The binder covers a mostly polar, helical face of the small subunit of exodeoxyribonuclease 7 from Desulfonauticus, along with part of the loop near its N-terminus. It is a nanobody of 121 residues, numbered sequentially rather than by an antibody scheme. Nothing here has been measured: the structures and the outcomes are all computed.

Target sequence: MGGRKKVSFDQNLKDLENIVEKLNQEDLPLEEGVQLFKQGMEILEKCKEQLNKAKDEVKIYLENTKNNNKDEN

Starting nanobody: QVQLVESGGRLVQTGGSLRLSCAASGDIYSIFETGWFRQAPGKEREFVAAIKRINDDTYYADSVAGRFTISRDNAKNTVALQMNSLKPEDTAIYYCAAGTSAGDNDEYAYWGQGTQVTVSS

A model of the two together, with the target as the first chain:
């Protein structure tokens, strides 16, 4: 199956920002607003997952750098 | 529930142009992304193009980039696929599909019945 590429954090953030802009529109139908809010929550959860992965990678790097400095001494 | 109906498929000559249309009805605000897929005889279905409802960002398969254009008409709840510089390898049944999940979910829950495009030599 030809699938879409994995969506980057920057693209998810852009989509979230666009959803917030649409939620602020004065003539937004209630039904559309509910769906936009649901979609925003899905994207926010994905952004949190992406940030947690990035945080874990930084922790691993810092531990490896600390161990390397220790070995040099 | 979302219903999708494709139209516009027909026989065209190599180098010609064709415009497909996909009309959506039902729970249309639940749609996050609408896409086109195609399936040639004896081959697996493949992605062609997609457009997001929130901002009209577009995505294309490499095989059609620069030749096909996807667009959305919010007032008519339709998505169109303009196909230019058609080649015989573009011959396929073209399906409209809608995804309701946001983020990096690539699941399309709703599908039309397809429209046949045939490009002759």
């Amino acid at each position: 199956m030809g699938g879409r590429k994995k969506v980057s954090f920057d693209q998810n953030l852009k989509d979230l920002e666009n959803i917030v802009e649409k939620l602020n529109q004065e003539d937004l139908p209630l039904e559309e607003g509910v769906q936009l809010f649901k979609q925003g929550m899905e994207i926010l959860e994905k952004c949190k997952e992406q940030l947690n992965k990035a945080k874990d990678e930084v922790k691993i790097y810092l531990e490896n750098t600390k161990n390397n400095n220790k070995d040099e001494n | 529930q979302v219903q999708l109906v494709e139209s516009g498929g027909r026989l065209v000559q190599t180098g010609g142009s064709l415009r497909l249309s996909c009309a959506a009805s039902g729970d249309i605000y639940s749609i996050f992304e609408t896409g086109w897929f195609r399936q040639a005889p004896g081959k697996e279905r493949e992605f062609v193009a997609a457009i997001k409802r929130i901002n009209d960002d577009t995505y294309y398969a490499d095989s059609v980039a620069g030749r096909f254009t996807i667009s959305r008409d919010n007032a008519k709840n339709t998505v169109a696929l303009q196909m230019n510089s058609l080649k015989p390898e573009d011959t396929a049944i073209y399906y409209c599909a809608a995804g309701t999940s946001a983020g990096d979910n690539d699941e399309y829950a709703y599908w039309g019945q397809g429209t046949q495009v045939t490009v002759s030599s």

Each mutant is made from the running best, initially this starting design, and compared with it. Mutated residues always belong to the nanobody.

The first mutation is Ala102Tyr in CDR3. The alanine rests against target Gln39 and Ile43, and its backbone hydrogen-bonds to target Glu42. The mutant is predicted to bind far more weakly. It has no reliable docked arrangement, perhaps because a ring cannot fit so close to the helix.

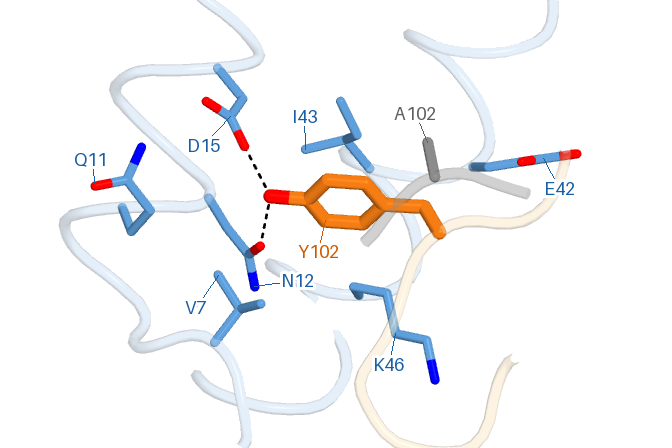
Ala102Tyr near target Glu42, Ile43 and Lys46, with the old side chain gray, the new one orange and target residues blue. These views use one predicted model apiece and draw its polar contacts as dashes; the description keeps to bonds found in a majority of the models.

Tyr29Phe comes paired with Gly103Arg. In CDR1, Tyr29 lies against target Glu31, Glu32 and Gln35, while Gly103 in CDR3 only grazes target Val7, Asn12 and Ile43. Together they are computed to be strongly unfavorable. The binder's placement becomes uncertain, and this mutant cannot separate the lost hydroxyl from the added bulk and charge.

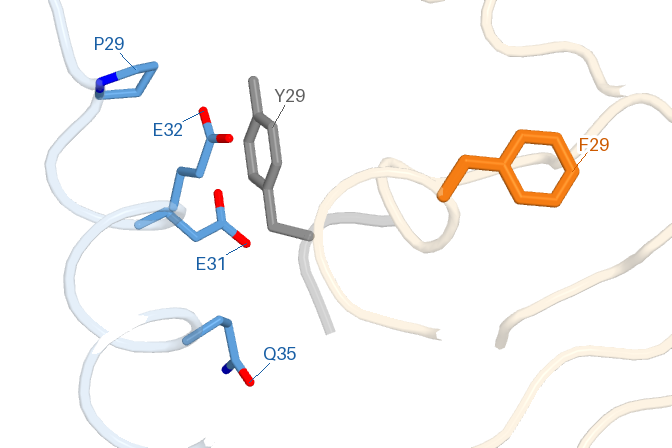
Tyr29Phe, laid onto the earlier pose, beside target Glu31, Glu32 and Gln35.

Ile31Thr alters a CDR1 residue that skims target Gln39, and Ile54Leu reshapes a CDR2 side chain seated on target Asn18, Ile19 and Lys22. This pair is predicted to weaken binding greatly. No dependable pose emerges to show which change is responsible.

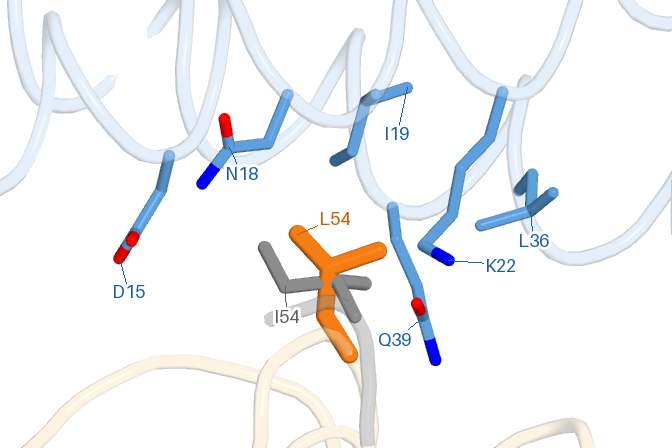
Ile54Leu among target Asn18, Ile19 and Lys22.

Tyr29Glu puts an acid in place of the ring lying on target Glu31, Glu32 and Gln35. The mutant is predicted to bind worse. The packing disappears and the new carboxylate sits near target Glu31, so repulsion probably adds to the cost.

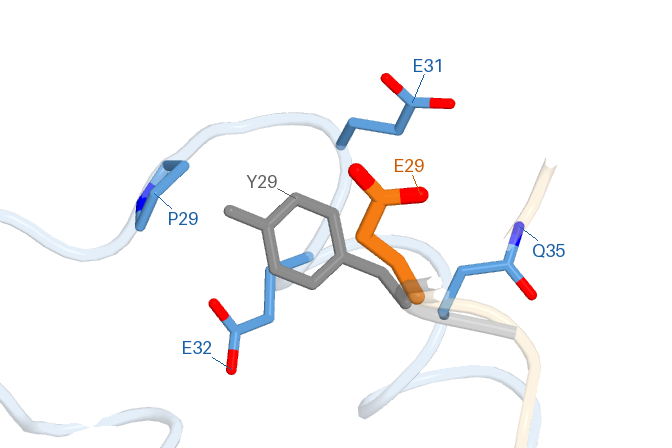
Tyr29Glu with target Glu31, Glu32 and Gln35.

Arg53Met replaces the CDR2 residue that forms a salt bridge with target Glu32, while Ile54Leu again changes the contact with target Asn18, Ile19 and Lys22. The combination is computed to be unfavorable. Leucine keeps those neighbors and adds target Asp15, but methionine finds no stable partner. The binder also loses the backbone hydrogen bond from Ser30 to target Gln39 and the salt bridge from Asp57 to target Lys14, although Asp57 escapes the like charge of target Asp15. The missing ion pairs plausibly contribute, but neither mutation is isolated.

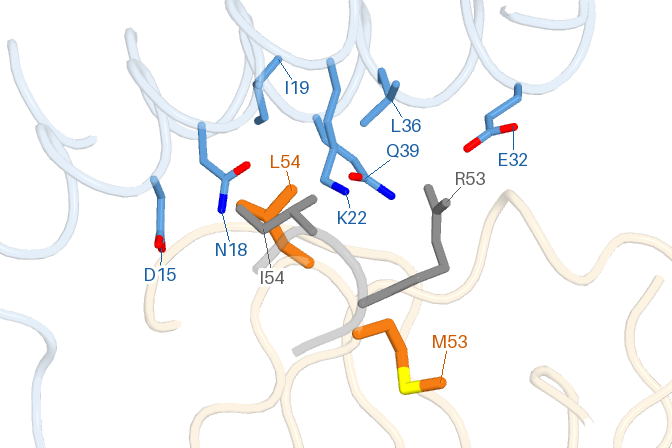
Arg53Met and Ile54Leu with target Asp15, Ile19, Lys22 and Glu32.

Ser30His and Tyr59Ser come next. Ser30 touches target Gln35 and bonds through its backbone to target Gln39, whereas Tyr59 in CDR2 hardly reaches target Gln11. This mutant is predicted to bind more tightly and becomes the running best, so both mutations carry forward. Histidine keeps the old contacts and adds a hydrogen bond to target Gln35. Ser59 now hydrogen-bonds to target Arg4, as does the binder's unchanged Tyr108. These polar pairings probably explain the gain, though the credit cannot be divided.

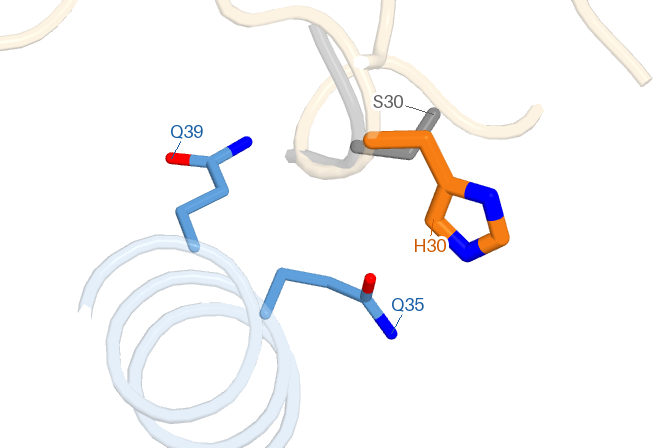
Ser30His beside target Gln35 and Gln39.

Tyr29Thr shrinks the residue spanning target Glu31, Glu32 and Gln35, and Asn55Gln lengthens a CDR2 amide that hydrogen-bonds to target Asp15 and leans on target Asn18. The result is predicted to bind much worse. Of the tyrosine's partners, threonine retains only target Glu32. Glutamine bonds to target Asn18 instead of Asp15, and the binder's Asp57 loses its salt bridge to target Lys14. Both the reduced coverage and the shifted polar network may matter.

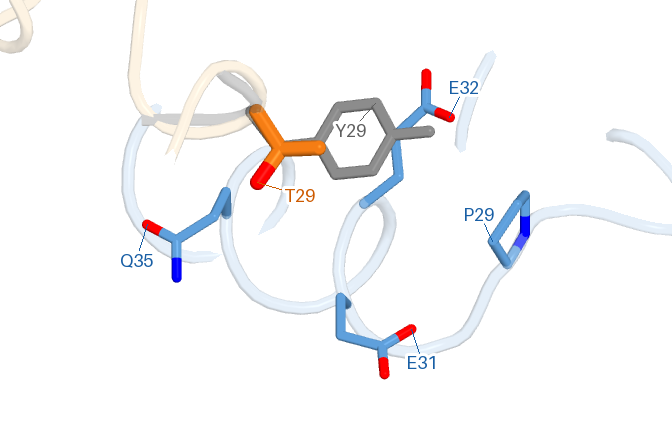
Tyr29Thr with target Glu31, Glu32 and Gln35.

Thr100Arg places a long, positive side chain at a CDR3 position that brushes target Gln39 and Glu42. It is computed to be highly unfavorable. No trustworthy complex results, so a nearby acid seems insufficient to make arginine welcome.

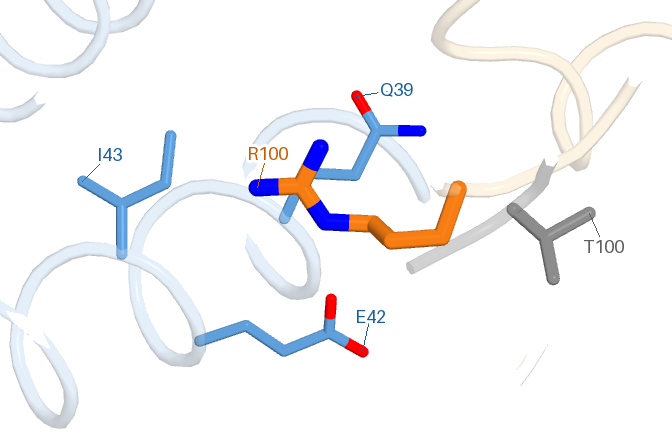
Thr100Arg, overlaid on the earlier pose, near target Gln39, Glu42 and Ile43.

Phe32Val removes the CDR1 ring resting on target Gln39 and Ile43, and Ala50Trp enlarges a CDR2 residue in faint contact with target Arg4. The pair is predicted to weaken binding sharply. Docking is uncertain, and either lost nonpolar contact or crowding by tryptophan could be the cause.

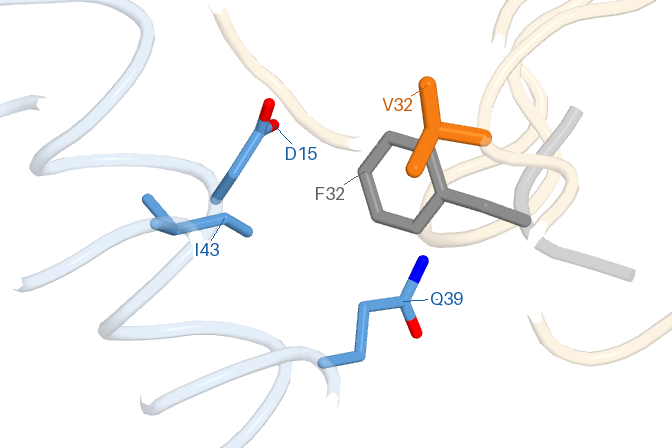
Phe32Val with target Asp15, Gln39 and Ile43.

Phe32Val, at the same contact with target Gln39 and Ile43, is now combined with Ser101Ile, at a CDR3 position just touching target Glu42. This mutant is predicted to bind far more weakly. It too lacks a convincing pose. The shared valine is a natural suspect, but it is never tested alone.

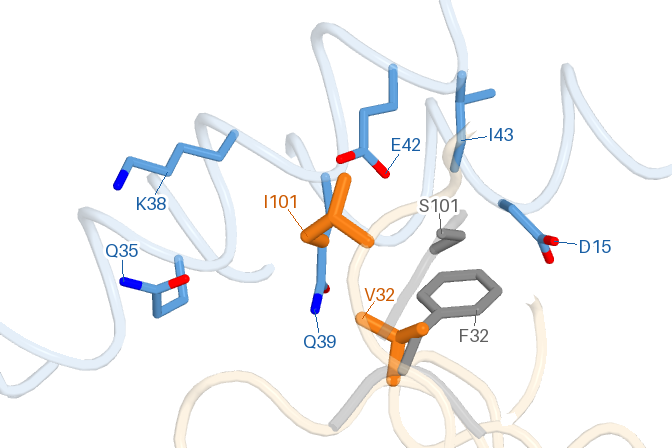
Phe32Val and Ser101Ile, laid onto the earlier pose, near target Gln39, Glu42 and Ile43.

Tyr29Asn and Phe32Tyr alter two CDR1 rings, the first on target Glu31, Glu32 and Gln35 and the second on target Gln39 and Ile43. The change is computed to be very unfavorable. The binder cannot be placed with confidence, possibly because asparagine covers too little of the helix or the added hydroxyl fits poorly.

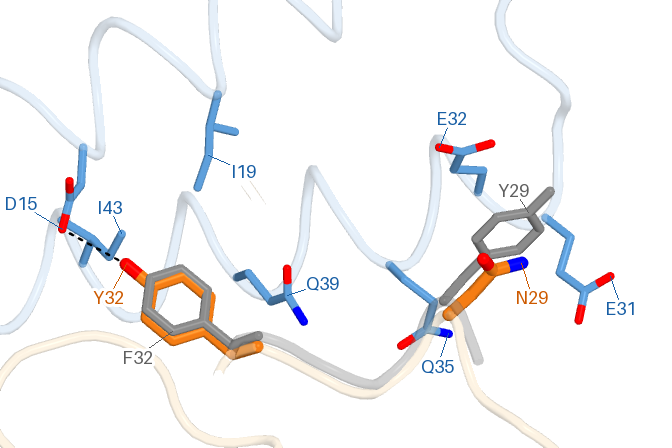
Tyr29Asn and Phe32Tyr with target Glu31, Glu32, Gln35, Gln39 and Ile43.

Ile31Tyr enlarges the residue skimming target Gln39, and Ser59Val replaces the serine bonded to target Arg4. The mutant is predicted to bind much worse. Its pose is unresolved. Valine has no hydroxyl to offer the arginine, but the new ring could equally be at fault.

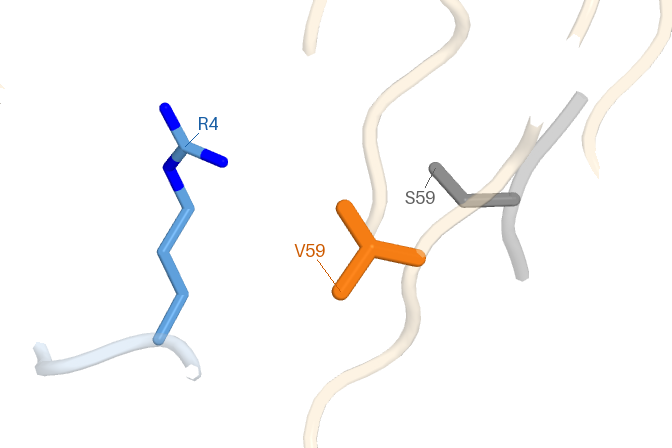
Ser59Val beside target Arg4.

Glu33Asp shortens the CDR1 acid that forms a salt bridge with target Arg4. Alone, it is predicted to weaken binding greatly. No reliable complex remains even though the charge is conserved, which suggests that the side chain's reach matters.

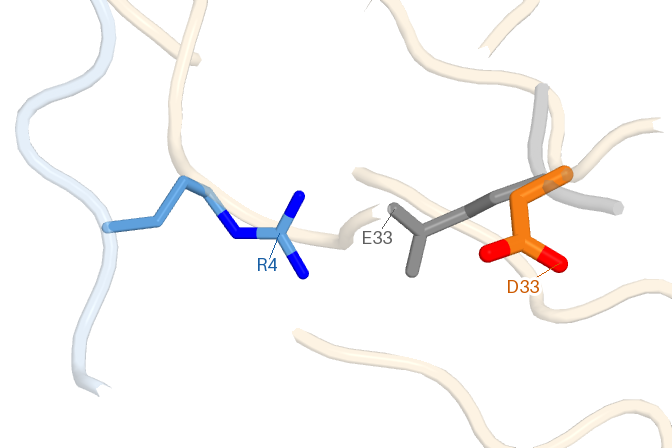
Glu33Asp, overlaid on the earlier pose, beside target Arg4.

Phe32Tyr adds a hydroxyl to the ring on target Gln39 and Ile43, while Ser59Leu replaces a hydrogen-bond partner of target Arg4. Together they are computed to be strongly unfavorable. Tyrosine keeps the ring's contacts and gains a hydrogen bond to target Asp15, whereas leucine merely rests against the arginine. Losing the serine's bond, or burying a new polar group, may outweigh that gain.

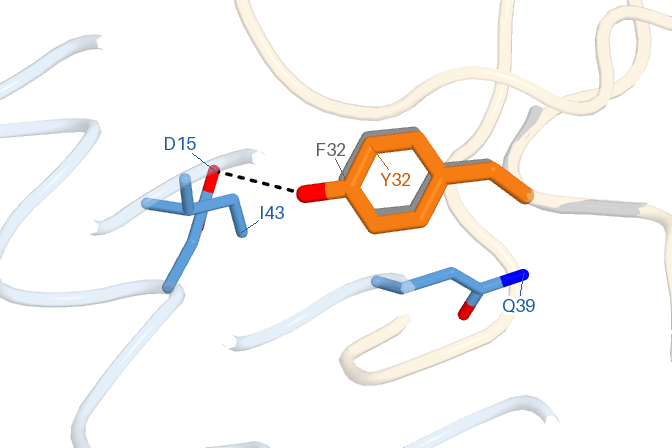
Phe32Tyr with target Asp15, Gln39 and Ile43.

Ala102Thr modestly enlarges the residue that sits on target Gln39 and Ile43 and bonds through its backbone to target Glu42. The mutant is predicted to bind far more weakly. Those contacts give way to a backbone hydrogen bond with target Lys46. Taken with the earlier tyrosine, this suggests a site with room for little more than a methyl group.

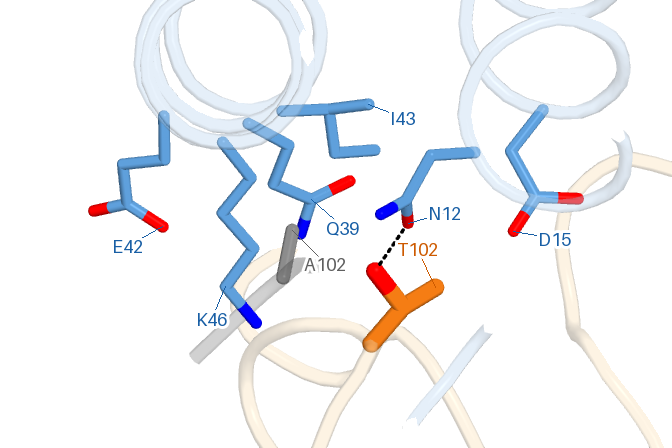
Ala102Thr among target Gln39, Glu42, Ile43 and Lys46.

Tyr29Phe, now on its own, strips the hydroxyl from the ring against target Glu31, Glu32 and Gln35. It is predicted to bind much worse. No dependable pose is found. Ring and hydroxyl may both be needed on this polar patch, although the tyrosine's contacts include no hydrogen bond that would explain the loss.

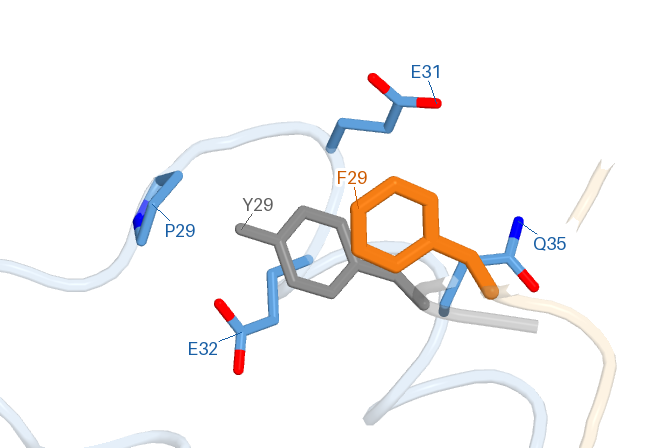
Tyr29Phe with target Glu31, Glu32 and Gln35.

Gly103Trp adds a large ring where glycine grazes target Val7, Asn12 and Ile43. The mutation is computed to be unfavorable. Tryptophan lies along target Glu42, Glu45, Lys46 and Glu49, and the binder's Ala102 gains a backbone bond to target Lys46. However, Ala102 leaves target Gln39, and the binder's Ile54 leaves target Lys22. The new contacts appear to come at the expense of the original fit.

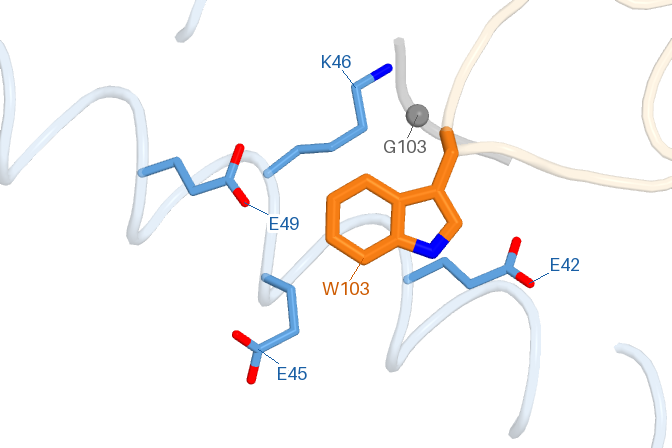
Gly103Trp, with the old binder laid onto the new pose, near target Glu42, Glu45, Lys46 and Glu49.

Asp104Ser neutralizes a CDR3 residue that lies against target Lys46 and forms a salt bridge with it. The mutation is predicted to strengthen binding and is kept in the running best. Serine only brushes target Val7, so its own contacts do not explain the gain. An exposed salt bridge can be worth little, and releasing this one may let the loop settle differently.

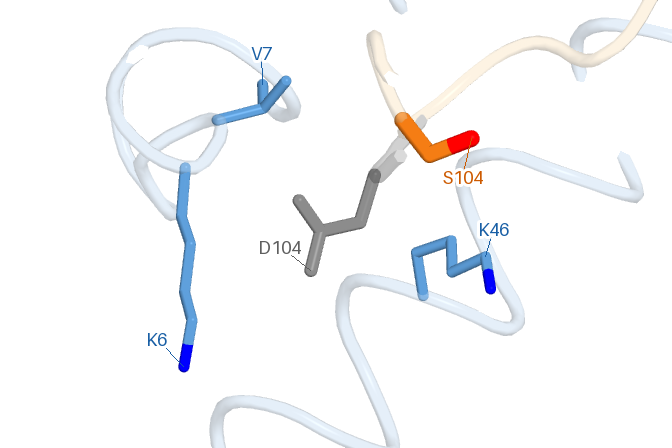
Asp104Ser with target Lys6, Val7 and Lys46.

The best design overall carries Ser30His, Tyr59Ser and Asp104Ser. It is predicted to bind far better than the start, with moderate confidence in the modelled interface.

Final nanobody: QVQLVESGGRLVQTGGSLRLSCAASGDIYHIFETGWFRQAPGKEREFVAAIKRINDDTSYADSVAGRFTISRDNAKNTVALQMNSLKPEDTAIYYCAAGTSAGSNDEYAYWGQGTQVTVSS

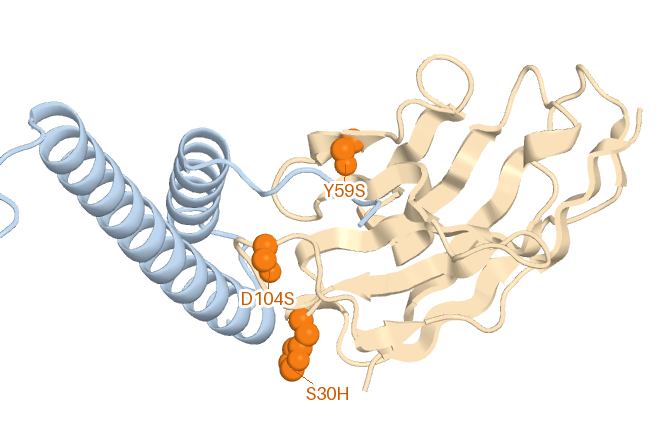
The final complex, with the target pale blue, the binder pale orange and side chains that differ from the start as orange spheres.

On this target, the predictions favor a close fit along the helix bearing Gln35, Gln39 and Ile43. For the binder, that means tyrosine at 29 and small alanine at 102, both supported by single mutations. Phenylalanine at 32 and hydrogen-bonding histidine at 30 complete this patch, though their evidence comes from paired changes.

Target Arg4 appears to want polar partners: a full-length glutamate at binder position 33 and hydroxyls from Ser59 and Tyr108, with the binder's Phe47 and Asn105 packed alongside. In CDR2, the final model pairs Lys52 with target Asp15, Arg53 with target Glu32 and Asp57 with target Lys14. It also sets Ile54 on target Ile19 and bonds Asn55 to target Asp15 and Asn18. None of these CDR2 residues is tested individually.

The predictions disfavor an acid at binder position 29, a shorter acid at 33 and the bulkier residues tried at 100, 102 and 103. Mutants with a greasy residue at 59 also fare poorly, though always alongside another change. At 104 the predictions favor neutral serine over aspartate, so a salt bridge to target Lys46 need not be preserved.